# Side-chain replacements in a nanobody against a tapeworm dynein light chain

The site on this dynein light chain from tapeworms (Eucestoda) poses a mixed chemical problem. Small nonpolar patches lie among charged side chains on a helical surface, next to a loop rich in serine and glycine. A binder must cover the nonpolar surface without leaving charges or backbone groups buried and unpaired.

Target sequence: MNRKDSGSDSDSGMKVNVRSSDMPEAQQKEAAKVIAEALSIHTKETQVAKTIKSHFDEKYGRAWHCIVGKHFAGYVTHEQNTFMHAHIGNVSVMLFKTSS

Starting nanobody (VHH): QVQLQESGGGLVQAGGSLRLSCAASGSSSNVSPTGWYRQAPGKEREQVAGIASNGVTGYADSVKGRFTISRDNDTVYLQMNSLKPEDTAVYYCAALVLRSGGEIYVRYYWGQGTQVTVSS

The two are predicted to dock like this:
């Protein structure tokens, strides 16, 4: 008698792959939510980046920077505990703060 | 478990207006709708409008200036003005939820959709 496994849970969501970060874990979660929301409300990458940066500027003070694209590398100087580089779906986002 | 219910669709003449509503219910009490998508027959589902938890809004170019998204508590609205036949589609609301156990996940919840038909 053959029994076929009916399959496993296939689609629990879209993973946020944090490639590199020195943010505290709570701030990484906040950034992930802000990134996901921006991606859900804009179709243009420049508008995504603007929305993310503006959120962090408003909440934590200037100057935050955000890069959004499908594939890029970056190496930046940033304030301690403010850097996150993450992948979500086919999009990469780099977020960090510098002193103004 | 989140359930989203769309309402307000229907048949309207070109140039007319409709207002869509989306309400969230279920066991996940802090999840509210965040956006609207639409799908016409034979086409891919496309983003129409979104509203972030901090109130920032975004629109597809094809609807900018004609559609307005807004939120009141757990209900999200889409005011659609100056409707065109190409706006004919099933409109779906969506909610985005962050899940973070060991790993961070973003999950979308969808409503069943409401038909909007714009005749010329």
């Amino acid at each position: 008698m053959n029994r076929k496994d009916s399959g496993s849970d296939s689609d629990s969501g879209m993973k946020v792959n944090v490639r590199s970060s020195d943010m505290p874990e709570a701030q990484q979660k906040e950034a992930a939510k802000v990134i996901a929301e921006a991606l859900s409300i804009h179709t243009k990458e420049t508008q995504v980046a603007k929305t993310i940066k503006s959120h962090f500027d408003e909440k934590y003070g200037r100057a935050w920077h955000c890069i959004v694209g499908k594939h890029f590398a970056g190496y930046v100087t940033h304030e301690q505990n403010t850097f996150m580089h993450a992948h979500i779906g086919n999009v990469s986002v780099m977020l960090f703060k510098t002193s103004s | 478990q989140v359930q989203l219910q769309e309402s307000g669709g229907g048949l309207v003449q070109a140039g007319g207006s409709l207002r869509l509503s989306c309400a969230a219910s279920g066991s996940s009490s802090n999840v509210s709708p965040t956006g609207w998508y639409r799908q016409a027959p034979g086409k891919e589902r496309e983003q129409v409008a979104g509203i972030a938890s901090n109130g920032v809004t975004g629109y597809a170019d094809s609807v900018k200036g004609r559609f307005t998204i807004s939120r009141d508590n757990d209900t999200v609205y889409l005011q659609m003005n100056s409707l065109k036949p190409e706006d004919t589609a099933v409109y779906y609301c969506a909610a985005l939820v962050l899940r973070s156990g060991g790993e961070i996940y973003v999950r979308y919840y969808w409503g069943q959709g409401t038909q909007v038909t714009v005749s010329s």

All structures and binding effects described here come from computational prediction, not measurement. Numbering is sequential along each chain, rather than following an antibody scheme. Each candidate is made from and compared with the reference, the best design so far, which is initially the starting nanobody. Residues belong to the nanobody unless identified as the target's.

Candidate 1. Leu96Ile changes a CDR3 residue that rests against target Ala36. It would seem that the replacement leaves predicted affinity about where it was. Ile96 reaches target Ala36 and Glu37, while the framework salt bridge from Asp61 to target Lys44 disappears. Either aliphatic isomer appears able to cover this patch, and the reference stays.

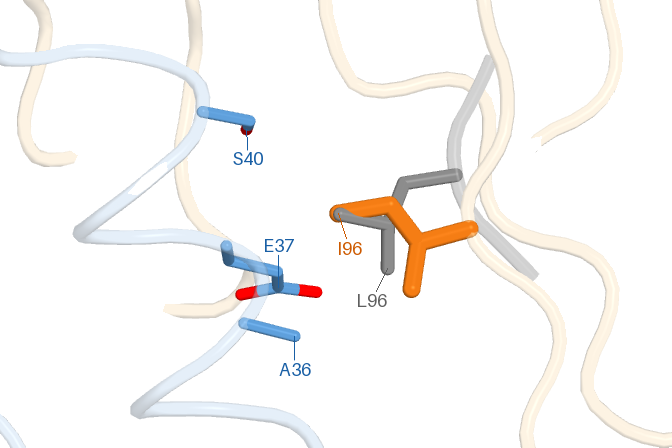
Leu96Ile beside target Ala36, Glu37 and Ser40, with the old side chain gray, the new one orange and the target's residues blue. Only one of the repeated predictions is pictured each time, with dashes for its possible hydrogen bonds; the text goes by what most predictions agree on, which may be fewer bonds.

Candidate 2. Gly50His, Leu98Ile and Tyr108Arg are combined. Gly50 in CDR2 grazes target Ile41; in CDR3, Leu98 lies against target Lys29, Ala32 and Lys33, and Tyr108 against target Ser40. Modelled affinity is similar to that of the reference, which is kept. The pose shifts: His50 meets target Ile41, Ile98 retains only target Lys33, and Arg108 hardly reaches target Ser40. Gains and losses may cancel.

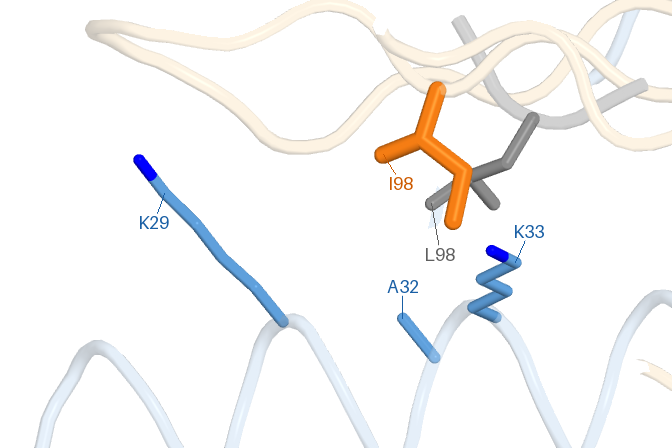
Leu98Ile with target Lys29, Ala32 and Lys33.

Candidate 3. Gly50Leu accompanies Arg99Asn, which replaces a CDR3 residue in marginal contact with target Ser12. With these replacements, expected affinity roughly holds, as does the reference. Leu50 covers target Ser40 and Ile41, and Asn99 has no stable partner. Framework Gln47 loses its contacts with those same target residues, so leucine may simply exchange one interaction for another.

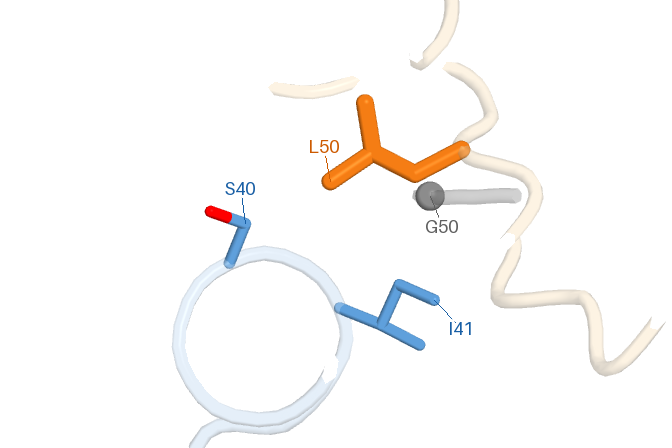
Gly50Leu with target Ser40 and Ile41.

Candidate 4. Gly50Phe and Ile51Leu alter CDR2 residues at the edge of target Ile41. The accompanying Val106Arg alters a CDR3 residue that pairs its backbone with target Met14 and contacts target Ala36 and Ile88. Together they would seem to leave predicted affinity far lower, and are discarded. No reliable pose emerges. A long, charged arginine plausibly fits badly in valine's nonpolar niche, but the other replacements may also contribute.

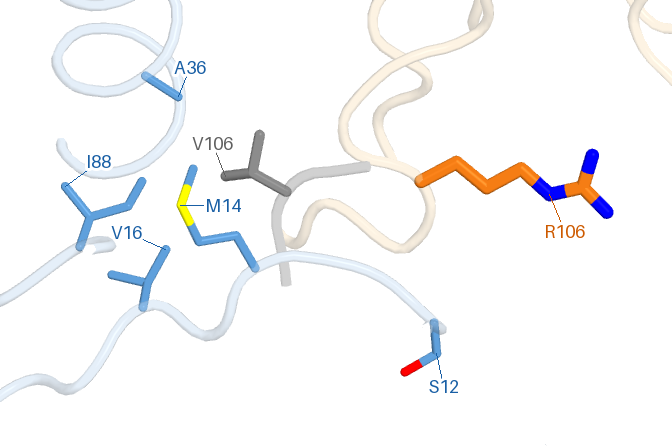
Val106Arg laid onto the earlier design's pose, near target Met14, Ala36 and Ile88.

Candidate 5. Tyr105Thr removes a CDR3 ring that lies over target Gly13 and Lys15. Computed affinity is comparable with that of the reference, which remains in place. Thr105 only brushes target Ser12, Met14 and Lys15, suggesting that the ring contributes little net binding.

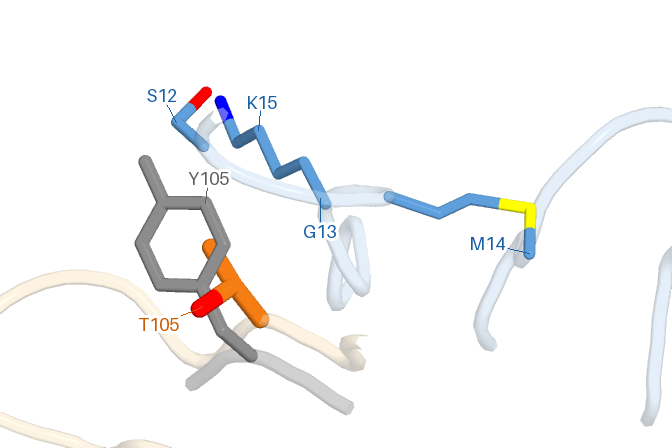
Tyr105Thr beside the target loop from Ser12 to Lys15.

Candidate 6. Tyr105Arg replaces the same ring over target Gly13 and Lys15 with a cationic chain. As a result, predicted affinity is essentially unchanged, and the reference stands. Arg105 hydrogen-bonds to the backbone of target Gly13 and lies along target Met14 and Lys15. The cost of approaching another positive charge may offset the new bond.

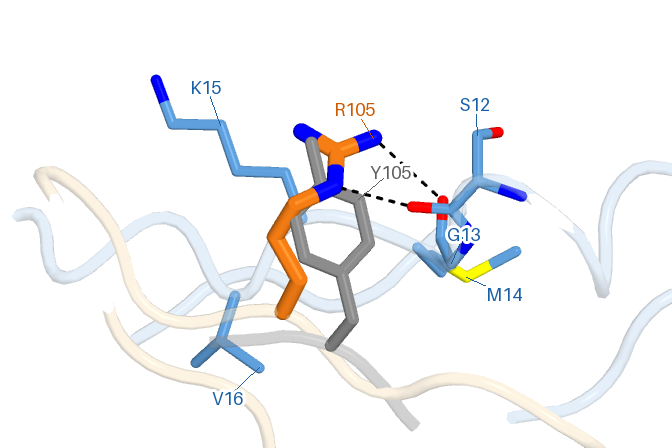
Tyr105Arg beside the target loop from Ser12 to Val16.

Candidate 7. Ala52Met enlarges a CDR2 residue that scarcely reaches target Glu37 and Ile41, while Leu98Val shortens the side chain on target Lys29, Ala32 and Lys33. The pair would seem to leave predicted affinity far higher, and becomes the reference. Met52 fits against target Glu37, Ala38, Ile41 and Thr51, whereas Val98 keeps only target Lys33. Methionine probably fills space that alanine leaves empty, although the replacements are not separated here. The gain comes despite loss of the salt bridge from Asp61 to target Lys44.

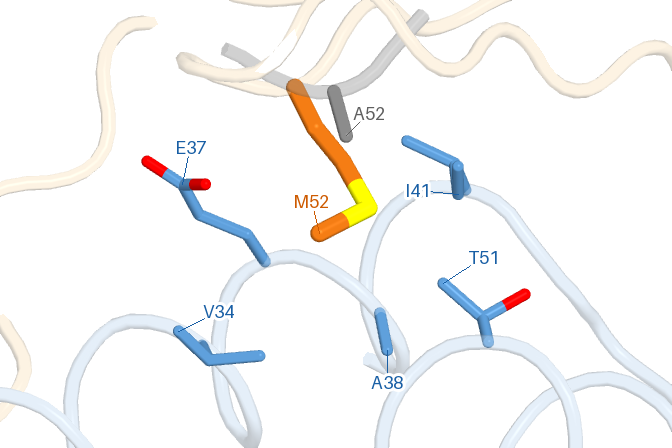
Ala52Met among target Val34, Glu37, Ala38, Ile41 and Thr51.

Candidate 8. Leu96Ile is tested in the new reference, where Leu96 contacts target Ala36 and Glu37. The variant's modelled affinity is similar, and leucine is retained. Although the pose shifts, Ile96 has the same partners, again suggesting indifference between the isomers.

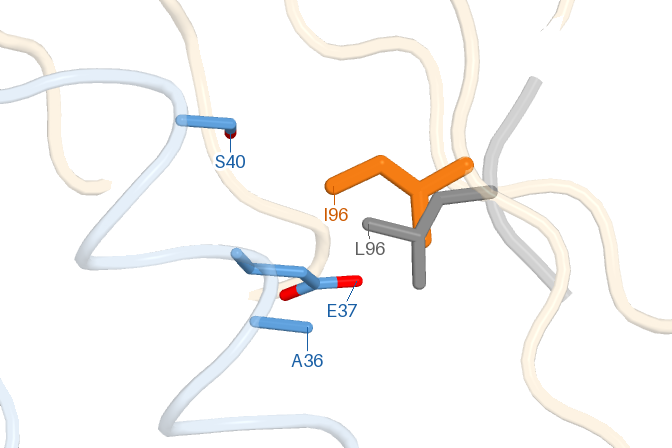
Leu96Ile with target Ala36, Glu37 and Ser40.

Candidate 9. Met52Ile puts a beta-branched residue where methionine contacts target Glu37, Ala38, Ile41 and Thr51. As a result, expected affinity decreases, so methionine stays. Ile52 keeps target Glu37 and Ile41 but loses target Ala38 and Thr51, although Val56 now meets the latter. This isolated change suggests that reach and flexibility matter here, beyond hydrophobicity alone.

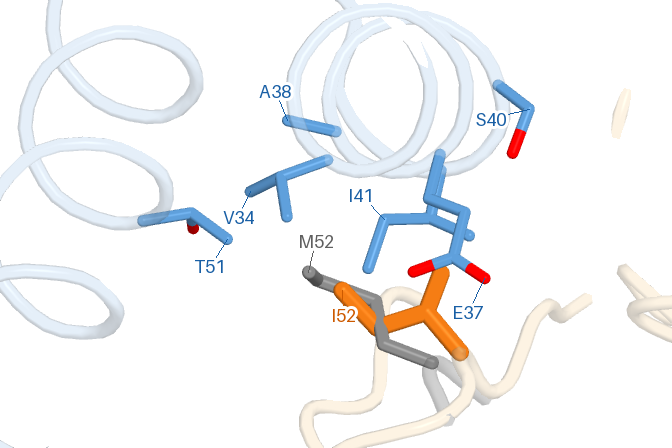
Met52Ile with target Glu37, Ala38, Ile41 and Thr51.

Candidate 10. Thr34Asn changes a CDR1 residue with no persistent target contact. It would seem to leave predicted affinity higher, and is carried into the reference. Asn34 likewise has no stable partner, and Ile104 loses a contact with target Gln28. The contacts do not explain the improvement.

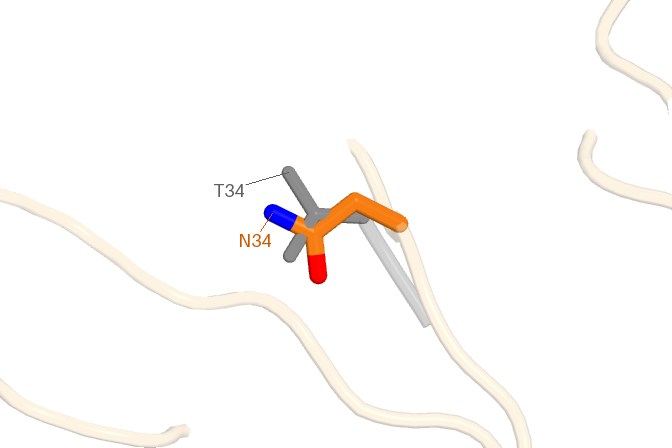
Thr34Asn, with no target residue close enough to be drawn.

Candidate 11. Ser53Met, Val56Tyr and Tyr105Phe are combined. Ser53 in CDR2 hydrogen-bonds to target Glu37 through both backbone and side chain, nearby Val56 grazes target Ile41 and Thr51, and Tyr105 contacts target Lys15. Computed affinity is far below that of the reference, which is kept. Met53 preserves only the backbone bond, Tyr56 meets target Thr51, and Phe105 stays on target Lys15. Depriving the carboxylate of its hydroxyl partner is a plausible cost, but Ile104 also loses target Lys29 and Ala32, and no cause is isolated.

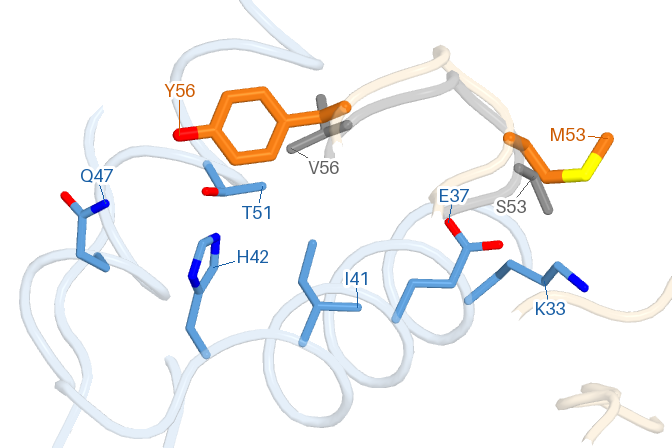
Val56Tyr and Ser53Met near target Glu37, Ile41 and Thr51.

Candidate 12. Asn54Ile, Val56Leu and Gly58Arg all lie in CDR2. Asn54 hydrogen-bonds to target His55, Val56 skims target Ile41 and Thr51, and Gly58 skims target Ile41 and His42. As a result of the replacements, predicted affinity falls sharply, and none is kept. Ile54 touches target His55 without a hydrogen bond, and Leu56 meets target Thr51. Arg58 bonds to the backbone of target Ile41, while Gln47 loses its own bond there. The added bulk apparently fails to compensate for lost polar pairing.

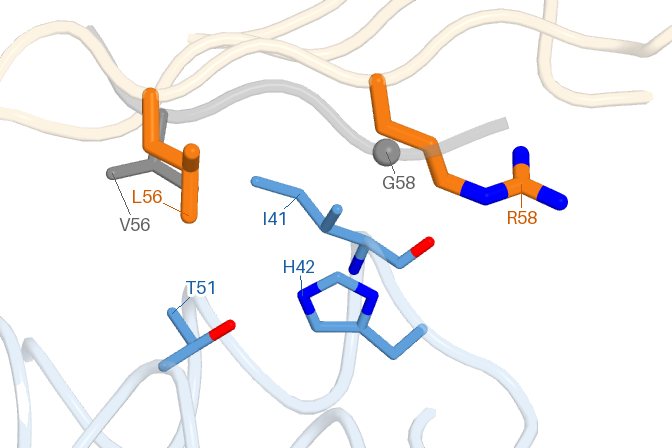
Val56Leu and Gly58Arg with target Ile41, His42 and Thr51.

Candidate 13. Met52Ile is paired with Val56Asn. Met52 contacts target Glu37, Ala38, Ile41 and Thr51, and Val56 lightly touches the last two. The combination would seem to leave modelled affinity far lower, so the reference stands. Ile52 again loses target Ala38 and Thr51, Asn56 remains peripheral, and the bonds from Gln47 to target Ile41 and from Asn54 to target His55 vanish. The drop exceeds that in candidate 9, hinting that Asn56 adds a cost, though the reference has changed since then.

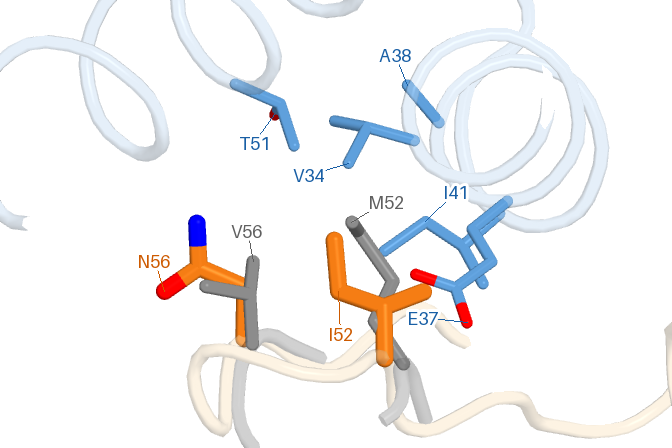
Met52Ile and Val56Asn near target Glu37, Ala38, Ile41 and Thr51.

Candidate 14. Ser28Asp, Ser100Phe and Tyr105Ile are combined. Ser28 in CDR1 has no lasting target contact, Ser100 in CDR3 touches target Lys29 and bonds to it through its backbone, and Tyr105 contacts target Lys15. Expected affinity is higher than that of the reference, and all three are carried forward. Asp28 stays off the target, Phe100 rests on target Lys29 without the bond, and Ile105 covers target Gly13 and Lys15. Nonpolar contact with the lysines' hydrocarbon stems may help, but credit cannot be assigned individually.

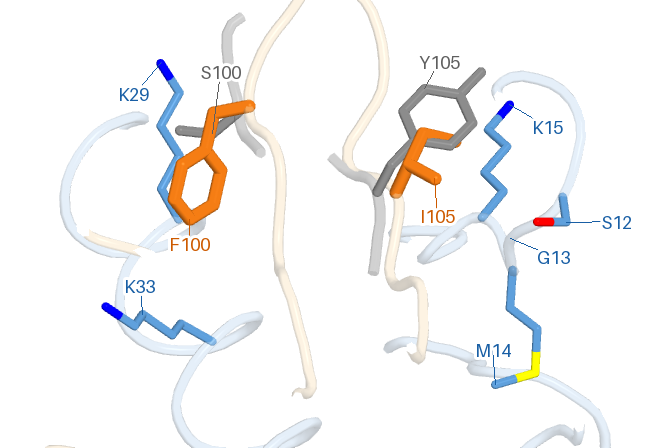
Tyr105Ile and Ser100Phe with target Gly13, Lys15 and Lys29.

Candidate 15. Leu96Phe enlarges the residue on target Ala36, and Ile104Thr alters a CDR3 residue that pairs its backbone with target Val16 and contacts target Val16 and Ala32. As a result, predicted affinity decreases, and both are dropped. Phe96 spreads over target Ala36, Glu37 and Ser40, while Val106 loses target Ala36. Thr104 keeps its interactions with target Val16 but loses target Ala32. Crowding by the ring or a poorer nonpolar fit for threonine could be responsible.

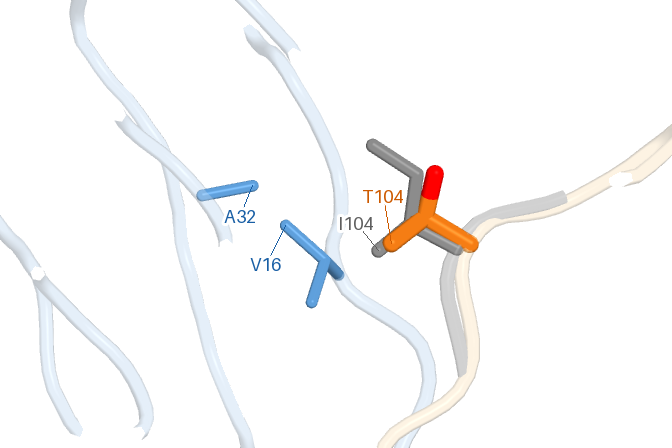
Ile104Thr with target Val16 and Ala32.

Candidate 16. Gly50Val, Val98Gln and Ile105Gln change residues that respectively graze target Ile41, contact target Lys33, and cover target Gly13 and Lys15. They would seem to leave computed affinity far lower, and the reference is retained. In a shifted pose, Val50 meets target Ile41, Gln98 keeps target Lys33 and bonds to the backbone of target Lys29, and Gln105 only brushes target Met14. Asp61 loses the salt bridge to target Lys44 that the reference has regained. Since position 105 tolerates polar residues in candidates 5 and 6, polarity there is an insufficient explanation.

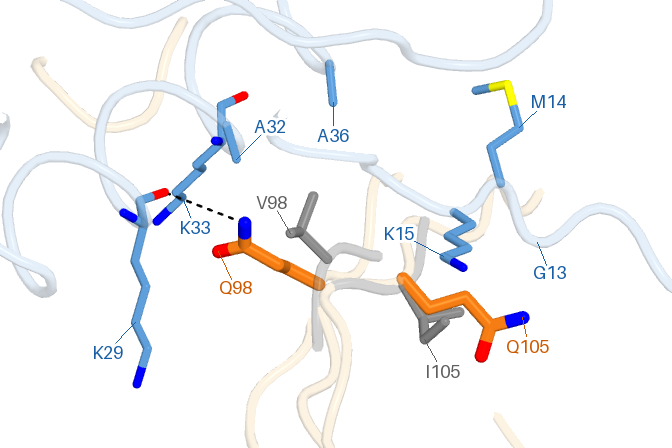
Val98Gln and Ile105Gln near target Gly13, Met14, Lys15, Lys29 and Lys33.

Candidate 17. Gly58Tyr adds a ring where glycine skims target Ile41 and His42, and Val98Met lengthens the residue on target Lys33. Modelled affinity is lower than that of the reference, which stays. Tyr58 contacts target Ile41, and Met98 reaches target Ala32 and Lys33. Asp61 loses its salt bridge, but that also happens in candidate 7, so the contacts offer no clear explanation.

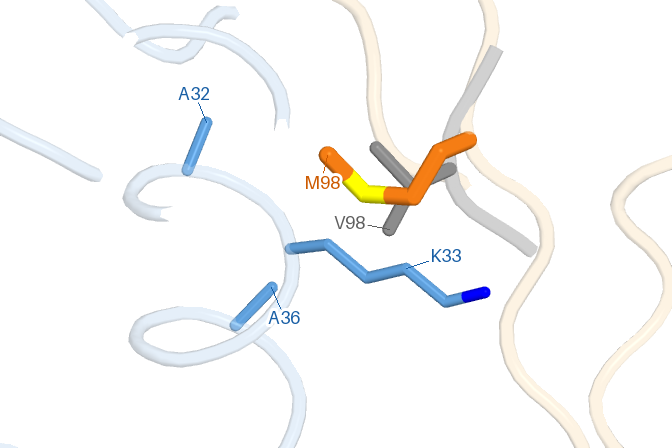
Val98Met with target Ala32, Lys33 and Ala36.

Candidate 18. Gly50Ala, beside target Ile41, is combined with Tyr108Phe and Tyr109Phe in CDR3. Tyr108 contacts target Met1 and Ser40, while Tyr109 grazes target Gly7 and Ser8. As a result of these replacements, predicted affinity decreases, and they are not kept. Ala50 meets target Ile41, Phe108 only brushes target Ser10, Phe109 has no stable partner, and the Asp61 salt bridge is lost. The tyrosine hydroxyls may suit this polar surface, although the alanine's effect is not separated.

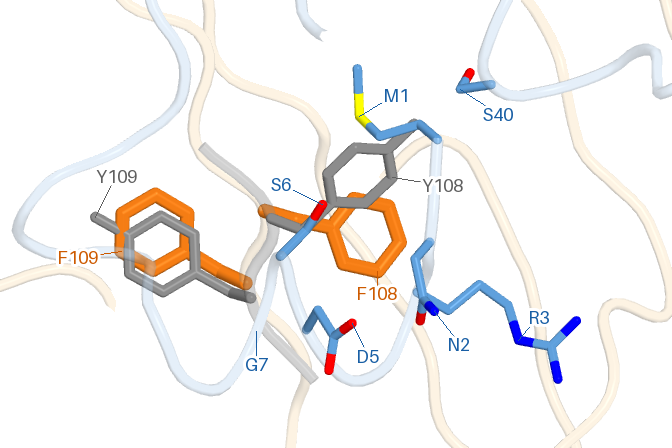
Tyr108Phe and Tyr109Phe near target Met1, Asp5, Gly7 and Ser40.

The best design overall is candidate 14, carrying Ser28Asp, Thr34Asn, Ala52Met, Leu98Val, Ser100Phe and Tyr105Ile. Its interface is modelled with confidence, and its predicted affinity is far higher than at the start.

Final nanobody: QVQLQESGGGLVQAGGSLRLSCAASGSDSNVSPNGWYRQAPGKEREQVAGIMSNGVTGYADSVKGRFTISRDNDTVYLQMNSLKPEDTAVYYCAALVVRFGGEIIVRYYWGQGTQVTVSS

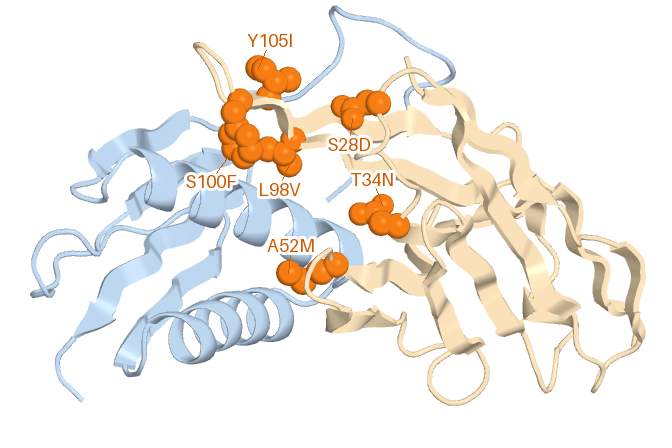
The final complex, with the target pale blue, the binder pale orange and side chains that differ from the start shown as orange spheres.

The predictions favor a long, flexible, nonpolar residue at position 52, reaching target Glu37, Ala38, Ile41 and Thr51. Beside it, they favor retaining the hydrogen-bonding side chains of Ser53 for target Glu37 and Asn54 for target His55. In CDR3, Ile104 and Val106 pair their backbones with target Val16 and Met14 while placing aliphatic side chains on target Ala32 and Ala36. Glu103 supplies a countercharge for target Lys15, and Val98, Phe100 and Ile105 cover target lysines. Position 96 accepts leucine or isoleucine, and Asn34 is favored for reasons the contacts do not reveal.

The predictions most directly disfavor isoleucine in place of Met52. Evidence from combined replacements also cautions against charge at 106, polarity at 104, bulk at 58, replacing Val56, and removing the polar groups at 53, 54, 108 and 109. No candidate that fills position 50 improves predicted affinity, so added contact alone is a poor guide on this target.